Fitting a minibinder to a Soul heme-binding protein

How does a small protein cover a surface that is partly oily and partly charged? That is the problem posed by this site on the Soul heme-binding protein from a Flavobacteriales bacterium. Burying nonpolar side chains is generally favorable, but polar groups that lose their water need new partners. The binder here has 63 residues in three helices. All structures below are computed, so every effect on binding is a prediction and none is a measurement.

The target sequence is: MKIKKKYYLFVPILITMFLVNSFFTTSQNLDETYIVLRKFDKVEIREYKPLLYVAYSDKEKKSGQNSYFRVLADYIFGANETNEKIAMTSPVVIKLHNEREMLFRMPKKYNKKNIPKPNNKDIDIVFSEKVLKATIRYSGYTNEQKEQRMIKELKNILLENNISHDNKFELLVYDPPYRLINRRNEISVRIK

The starting binder is: QKVTEQDVKDFMRFLRYLKDYWKEAGDDEGKKEKIIANALMGAQFFLGDAGEEILNFIKKFLQ

Folding the sequences together gives this model.
């Protein structure tokens, strides 16, 4: 057994802990991308602005989430036509219908005209029109089993309240605040 | 899910990109806070179960 493998895990862990130890506040504001129209039970009904995304799908059913994130991270760090560094936004969106697809929302300064084209041709530029969505929040580690339970719960609540949806669910993964009690995940679906 | 050597390399590369943003942020605490949030996001995706352990440790330390 080689000591190098354990040492490799310690280095990134230590670097992350050092960065977090430098900041203890949670006053970070997210870009406001929606307004809340209603709240009931565990559900928010939100109206989202028109938004612009870059999207990547692993159509070959390859493993781990890291390949999706790596591909999109490469794009925002300069793997685009202008070699531009682009701020990463929250949440990361993962479409759960058909095959998994990961989306990064572009910062507000980007639009259809100025968004730099990806060098990777498998990255799509996706524009979302103003849209209503229902969301349900949960915390802690997430996996496919928990995702399915939360999807079922959201479906049941919407049915009980006579709210139609398109059955195309998304997982929203927020960056954890560094003085965290809980990770923030949400299941979301388009309604109306 | 176990972390691979490639996952660690990808996370370290991601952190190097964030280091550039850190330099550019200067004394802007808001930008530095976002960079830390981005680092934690990367840990969630690259490090699997180890990323969860990092978050749990930080949670205990800051309580």
């Amino acid at each position: 057994m080689k000591i190098k493998k354990k040492y490799y895990l310690f280095v990134p862990i230590l670097i992350t802990m050092f960065l977090v130890n430098s900041f203890f506040t949670t006053s970070q504001n997210l870009d406001e991308t929606y307004i809340v129209l209603r709240k009931f039970d565990k559900v928010e009904i939100r109206e989202y602005k028109p938004l612009l995304y870059v999207a990547y799908s692993d159509k070959e059913k390859k493993s781990g989430q890291n390949s999706y994130f790596r591909v999109l991270a490469d794009y925002i760090f300069g793997a685009n036509e202008t070699n531009e560094k682009i701020a990463m936004t929250s949440p990361v969106v993962i479409k759960l219908h058909n095959e998994r697809e990961m989306l990064f929302r572009m910062p507000k300064k980007y639009n259809k005209k100025n968004i730099p084209k990806p060098n990777n041709k498998d990255i799509d530029i996706v524009f979302s029109e103003k849209v209503l969505k229902a969301t349900i929040r949960y915390s802690g580690y997430t996996n496919e089993q928990k995702e399915q339970r939360m999807i079922k719960e959201l479906k049941n609540i919407l049915l009980e309240n006579n709210i139609s949806h398109d059955n195309k669910f998304e997982l929203l993964v927020y960056d954890p605040p560094y003085r965290l009690i809980n990770r923030r995940n949400e299941i979301s679906v388009r309604i109306k | 899910q176990k972390v691979t050597e490639q996952d660690v390399k990808d996370f370290m590369r991601f952190l190097r990109y964030l280091k550039d943003y850190w330099k550019e942020a200067g004394d802007d605490e808001g930008k530095k806070e976002k960079i830390i949030a981005n680092a934690l996001m990367g840990a969630q995706f690259f490090l699997g179960d180890a990323g969860e352990e990092i978050l749990n440790f930080i949670k205990k330390f800051l309580q």

Mutations are always in the binder, and each trial is compared with the running best. At first that is the starting design, which the model cannot place reliably on the target, so its contacts are unknown.

What happens when E33Y+K59Y replaces charged residues in helices 2 and 3 with tyrosines? The pair is predicted to diminish binding and is dropped. Tyrosine offers a broad surface for packing, but the binder still has no reliable placement, so no contact explains the result.

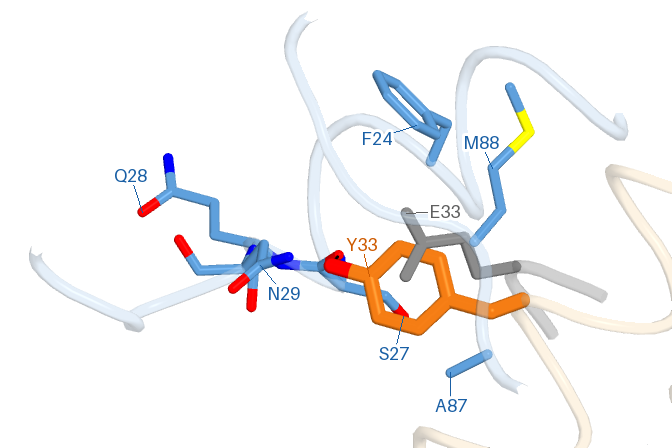
E33Y near target F24, Q28 and M88, with the old side chain gray, the new one orange and target residues blue. The close-ups each come from a single predicted structure, whose polar contacts are dashed; a bond that most other predictions lack is treated as absent in the text.

How does F46H+F57Y+L62P fare, making rings in helices 2 and 3 more polar and putting proline near the chain's end? This variant is less likely to bind, by the model, and its position stays uncertain. Proline may fray helix 3, or histidine may be too polar for position 46.

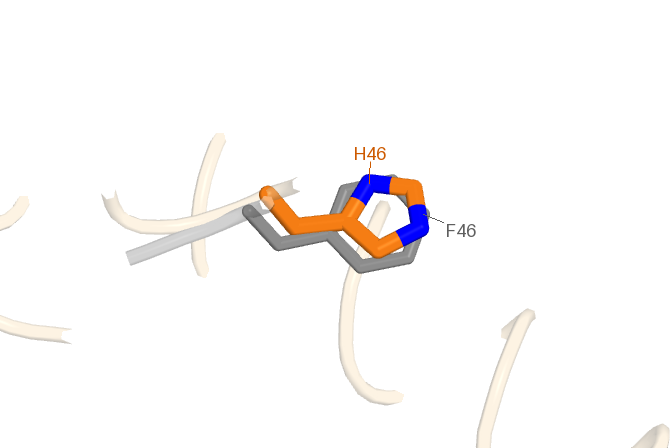
F46H, with no target residue close enough to be drawn.

What of F11I+K34Q+M41Y, which removes a ring from helix 1 while helix 2 loses a charge and gains a ring? It is expected to reduce affinity. Without a trustworthy pose, an effect on the binder's own fold cannot be told from one at the interface.

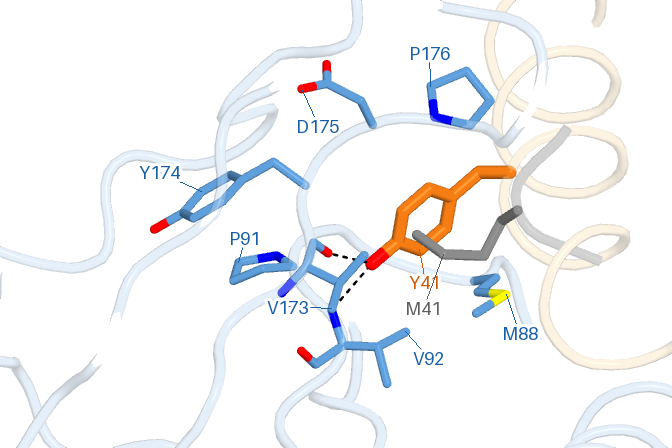
M41Y among target M88, V92, V173 and Y174.

What follows from Y17F+Y21H+F46D, which alters both tyrosines of helix 1 and puts an acid in helix 2? Binding is predicted to diminish, and the contacts remain unresolved. Aspartate would be costly to bury if position 46 faces nonpolar surface, though either tyrosine change could also matter.

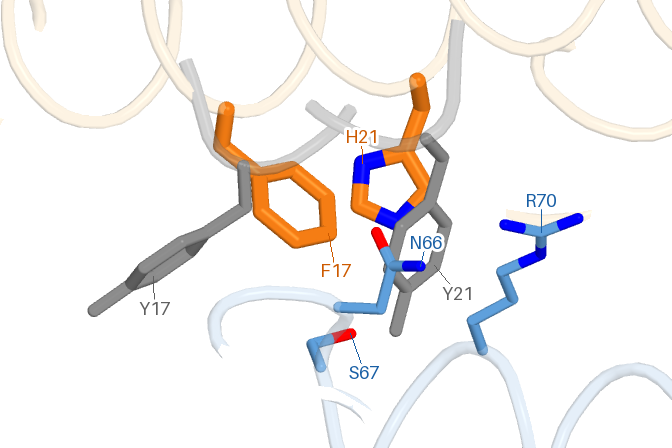
Y21H and Y17F with target N66, S67 and R70.

Does F11L+I58L, a swap among hydrophobic residues in helices 1 and 3, make a difference? By the model, it leaves the design less likely to bind. No dependable interface emerges to show why, and the starting design remains the running best.

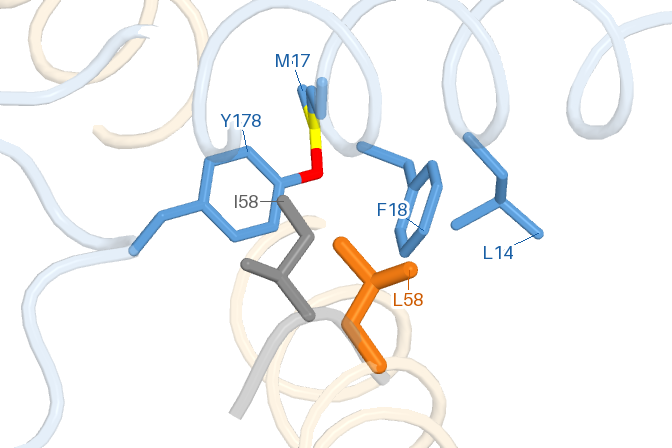
I58L with target L14, M17, F18 and Y178.

What does E5R+F45L+Q63R do, adding positive charge at both ends and shrinking a side chain in helix 2? The combination is expected to reduce affinity. The binder's placement is still in doubt, so the altered charge and the lost ring both remain possible causes.

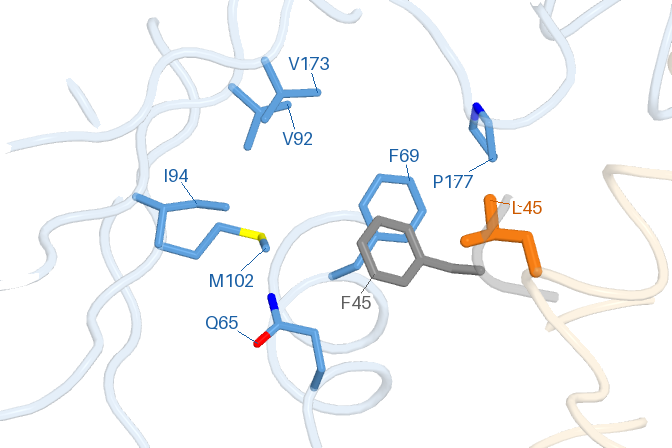
F45L among target F69, V92, I94, M102 and V173.

And D7Q+F46L, which neutralizes an acid in helix 1 and trades a ring for leucine in helix 2? This pair is predicted to boost binding and becomes the running best. The model now places the binder with confidence: L46 rests against target F69 and R70, while Q7 only grazes target N66. Leucine may fit here better than phenylalanine while keeping the nonpolar character that histidine and aspartate lack, although D7Q could share the credit.

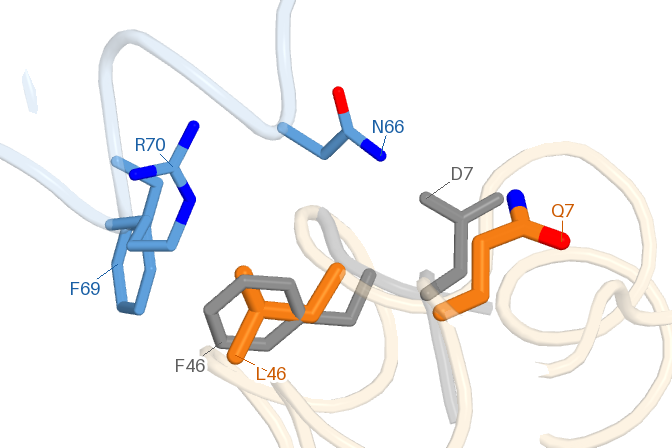
F46L and D7Q beside target N66, F69 and R70.

What is the effect of F45M+E52S? Binder F45 sits in a hydrophobic pocket formed by target F69, V92, I94, M102 and V173. Binder E52, in helix 3, lies against target Y141 and forms a salt bridge with target R183. The mutations are expected to reduce affinity sharply, and the defined pose is lost. Flexible methionine may fill the pocket less well than a flat ring, and serine cannot supply the salt bridge. Either loss could be responsible.

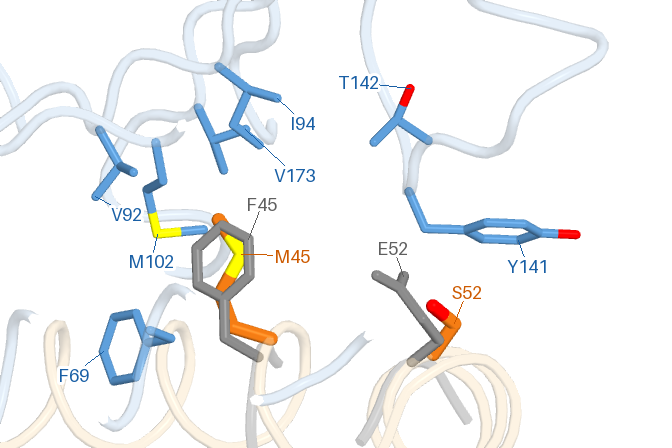
F45M and E52S with target F69, V92, I94, M102 and Y141.

How does the design respond to R13E+E33V? In helix 1, R13 pairs with target D74, and in helix 2, E33 touches target F24 and hydrogen-bonds to the backbone of target T25. The variant is far less likely to bind, by the model, and has no reliable placement. Glutamate at 13 would turn attraction to target D74 into repulsion, a plausible cause, though valine is also a poor helix former.

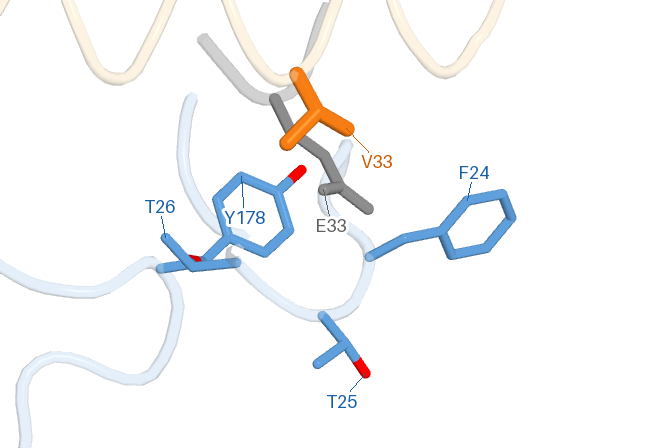
E33V near target F24, T25, T26 and Y178.

What comes of shortening two polar side chains with Q7S+E33N? Binder Q7 brushes target N66, and binder E33 meets target F24 and T25. The change is predicted to boost binding greatly, and both mutations are carried forward. Neither new residue keeps a steady hold on the target, but the binder shifts. Its F14 now meets target M88, its L55 meets target L180, and its A50 backbone hydrogen-bonds to target R183, while its E52 gives up target Y141 and R183. The gain may come from this reseating, which cannot be assigned to either mutation alone.

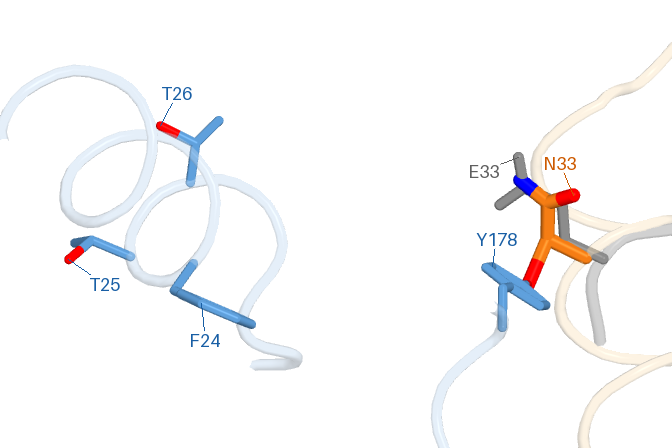
E33N near target F24, T25, T26 and Y178.

What if N33E+E53D restores glutamate at 33 and shortens an acid in helix 3? Neither old residue has a lasting target contact. Predicted binding is essentially unchanged, and the running best stands. Binder E33 now leans on target Y178, while binder D53 stays off the interface. Unless the two effects cancel, asparagine at 33 is not needed to keep the previous gain.

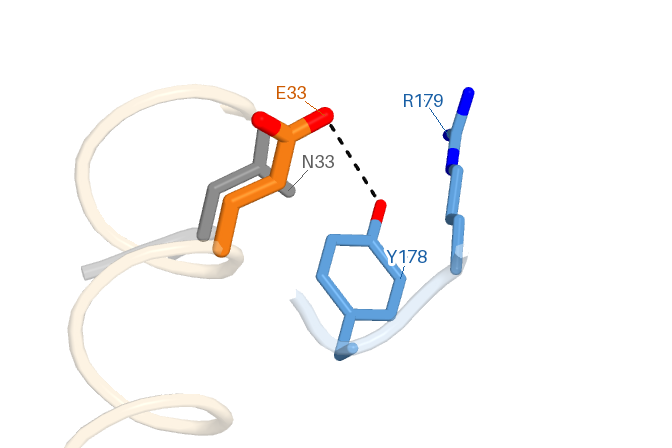
N33E beside target Y178 and R179.

How does G48K+E52L play out around the turn into helix 3? Binder G48, in the loop, lightly touches target Y141, and binder E52 just reaches target L180. A large reduction in affinity is expected, and the model can no longer settle on a pose. Such faint contacts hardly explain this. Glycine may allow a turn that lysine strains, or the combined shift toward positive charge may be unwelcome near target R183.

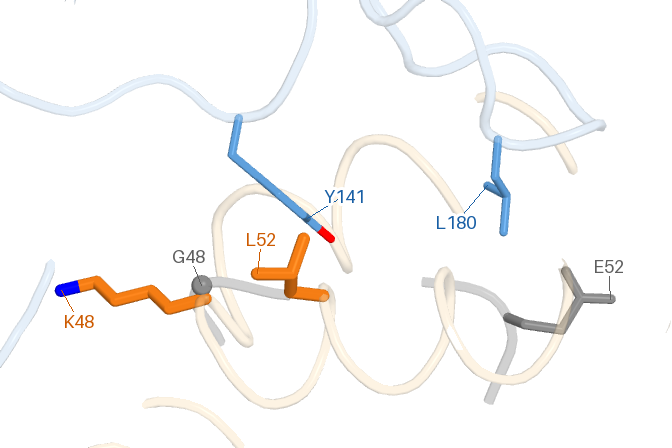
E52L and G48K with target Y141 and L180.

Where does Q6Y+Y17F+F45K lead? Binder Q6 has no regular partner, while binder Y17 hydrogen-bonds to target D74 and lies against target F77. Binder F45 fills its pocket, with its backbone hydrogen-bonded to target N66. The set is predicted to diminish binding severely, leaving no dependable pose. Burying lysine among nonpolar side chains is probably costly, but phenylalanine at 17 also lacks the hydroxyl for target D74, so the blame cannot be divided.

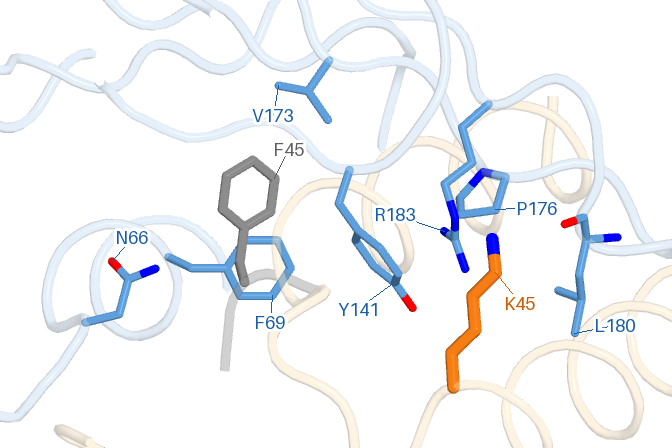
F45K with target N66, F69, Y141 and V173.

What happens when L46A+L55A turns two leucines into alanines? Binder L46 covers target F69, and binder L55 covers target L180. By the model, the result is much less likely to bind, and its placement becomes uncertain. Alanine suits helices well, so the likelier problem is that a methyl group cannot reach the target's nonpolar surface at one or both positions.

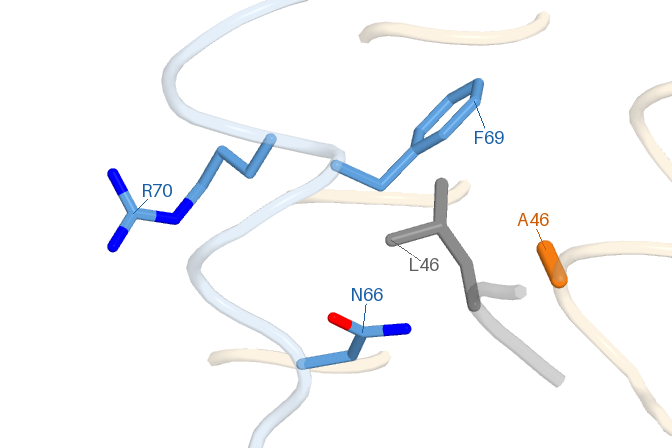
L46A beside target N66, F69 and R70.

How do aromatic rings behave in the middle of helix 2, with L40Y+M41F? Binder L40 touches target P176 and L180, and binder M41 nestles among target M88, V92, V173, Y174 and D175. Expected affinity stays about level, and the pair is not kept. Both rings retain those partners, and F41 adds target P176. Elsewhere, binder R13, Y17 and Q44 gain packing while binder F14, A37 and N38 lose some. The rings seem to be accommodated by trading contacts, with no net benefit.

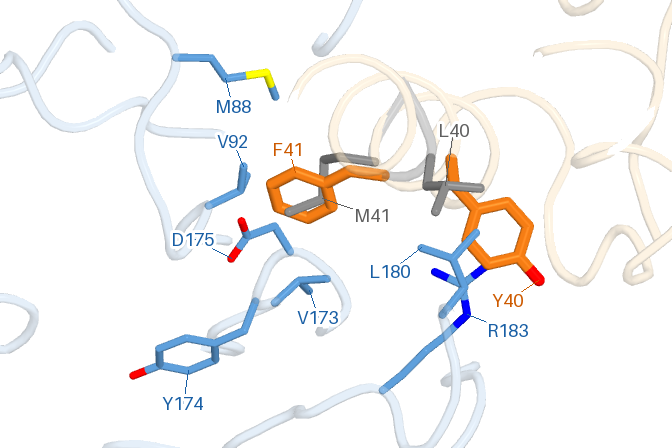
M41F and L40Y among target M88, V92, V173, D175 and L180.

What does N33E+I54T+L62F bring? None of the old residues, one in helix 2 and two in helix 3, is in steady contact with the target. The set is expected to enhance affinity and becomes the running best. The new residues make no lasting contacts either, and binder F14 loses target M88, so the interface does not explain the gain. An effect on how the binder's own helices fit together is possible.

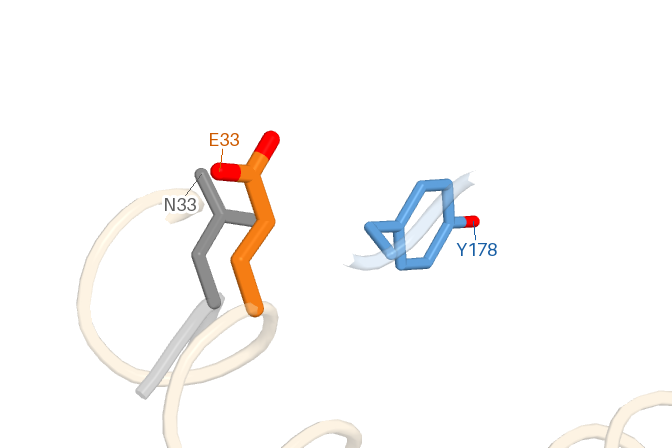
N33E near target Y178.

How does N38S+M41Y turn out? Binder N38 rests on target M88, and binder M41 still lies among target M88, V92 and V173 through D175. The pair is predicted to diminish binding and is set aside. Binder Y41 keeps methionine's partners, adds target P176 and hydrogen-bonds to the backbone of target V92 and V173. However, binder S38 loses target M88, binder A37 loses target D175, and binder F45 loses target I94. The new hydrogen bonds may not repay the lost packing and the cost of burying a hydroxyl, though N38S could account for the decline.

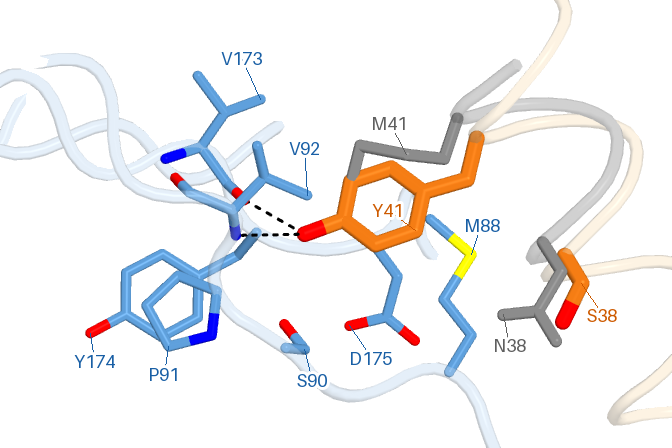
M41Y and N38S among target M88, V92, V173 and D175.

Which design is best overall? It is the one made by N33E+I54T+L62F, which has a confidently modeled interface and is far more likely to bind than the start, by the model. With position 33 back at glutamate, its net change is D7S+F46L+I54T+L62F.

Its sequence is: QKVTEQSVKDFMRFLRYLKDYWKEAGDDEGKKEKIIANALMGAQFLLGDAGEETLNFIKKFFQ

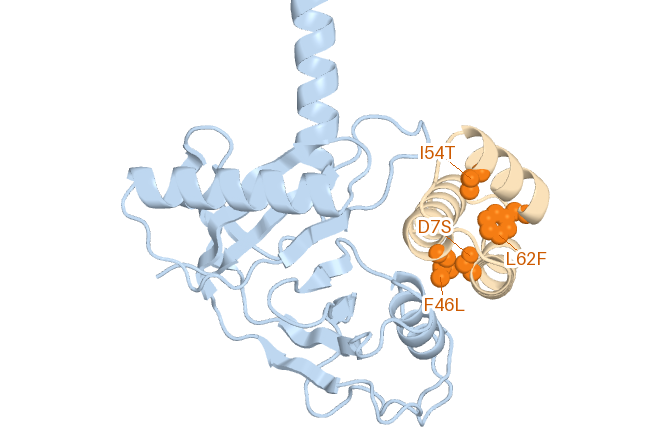
The final complex, with the target pale blue, the binder pale orange and side chains that differ from the start as orange spheres.

What does this target want from a binder? The predictions favor a hydrophobic center on helix 2. That means phenylalanine at 45 for the pocket of target F69, V92, I94, M102 and V173, and leucine at 46 against target F69. Methionine at 41 covers target M88, V92 and V173, while leucines at 40 and, from helix 3, at 55 meet target L180. Tyrosine at 40 together with phenylalanine at 41 appears tolerated. On helix 1, aromatic F14, Y17 and Y21 join L18 around target F77.

Around that center, the favored design matches charges: binder D10 with target R70, binder R13 with target D74, binder D20 with target K85, and binder K34 with target D175. Binder Y17 hydrogen-bonds to target D74, binder K59 to target Y178, and the binder loop from D49 to G51 to target Y141 and R183. Several of these pairings appear in the model without being tested by a mutation.

The predictions argue against replacing F45 with leucine, methionine or lysine, making 46 polar, trimming both 46 and 55, reversing the charge at 13, removing the hydroxyl at 17, putting tyrosine at 41, or disturbing G48 and E52. Each warning rests on mutations made in combination. The predictions also favor exploring positions outside the interface, since some of the computed gains come with residues that have no steady contact with the target.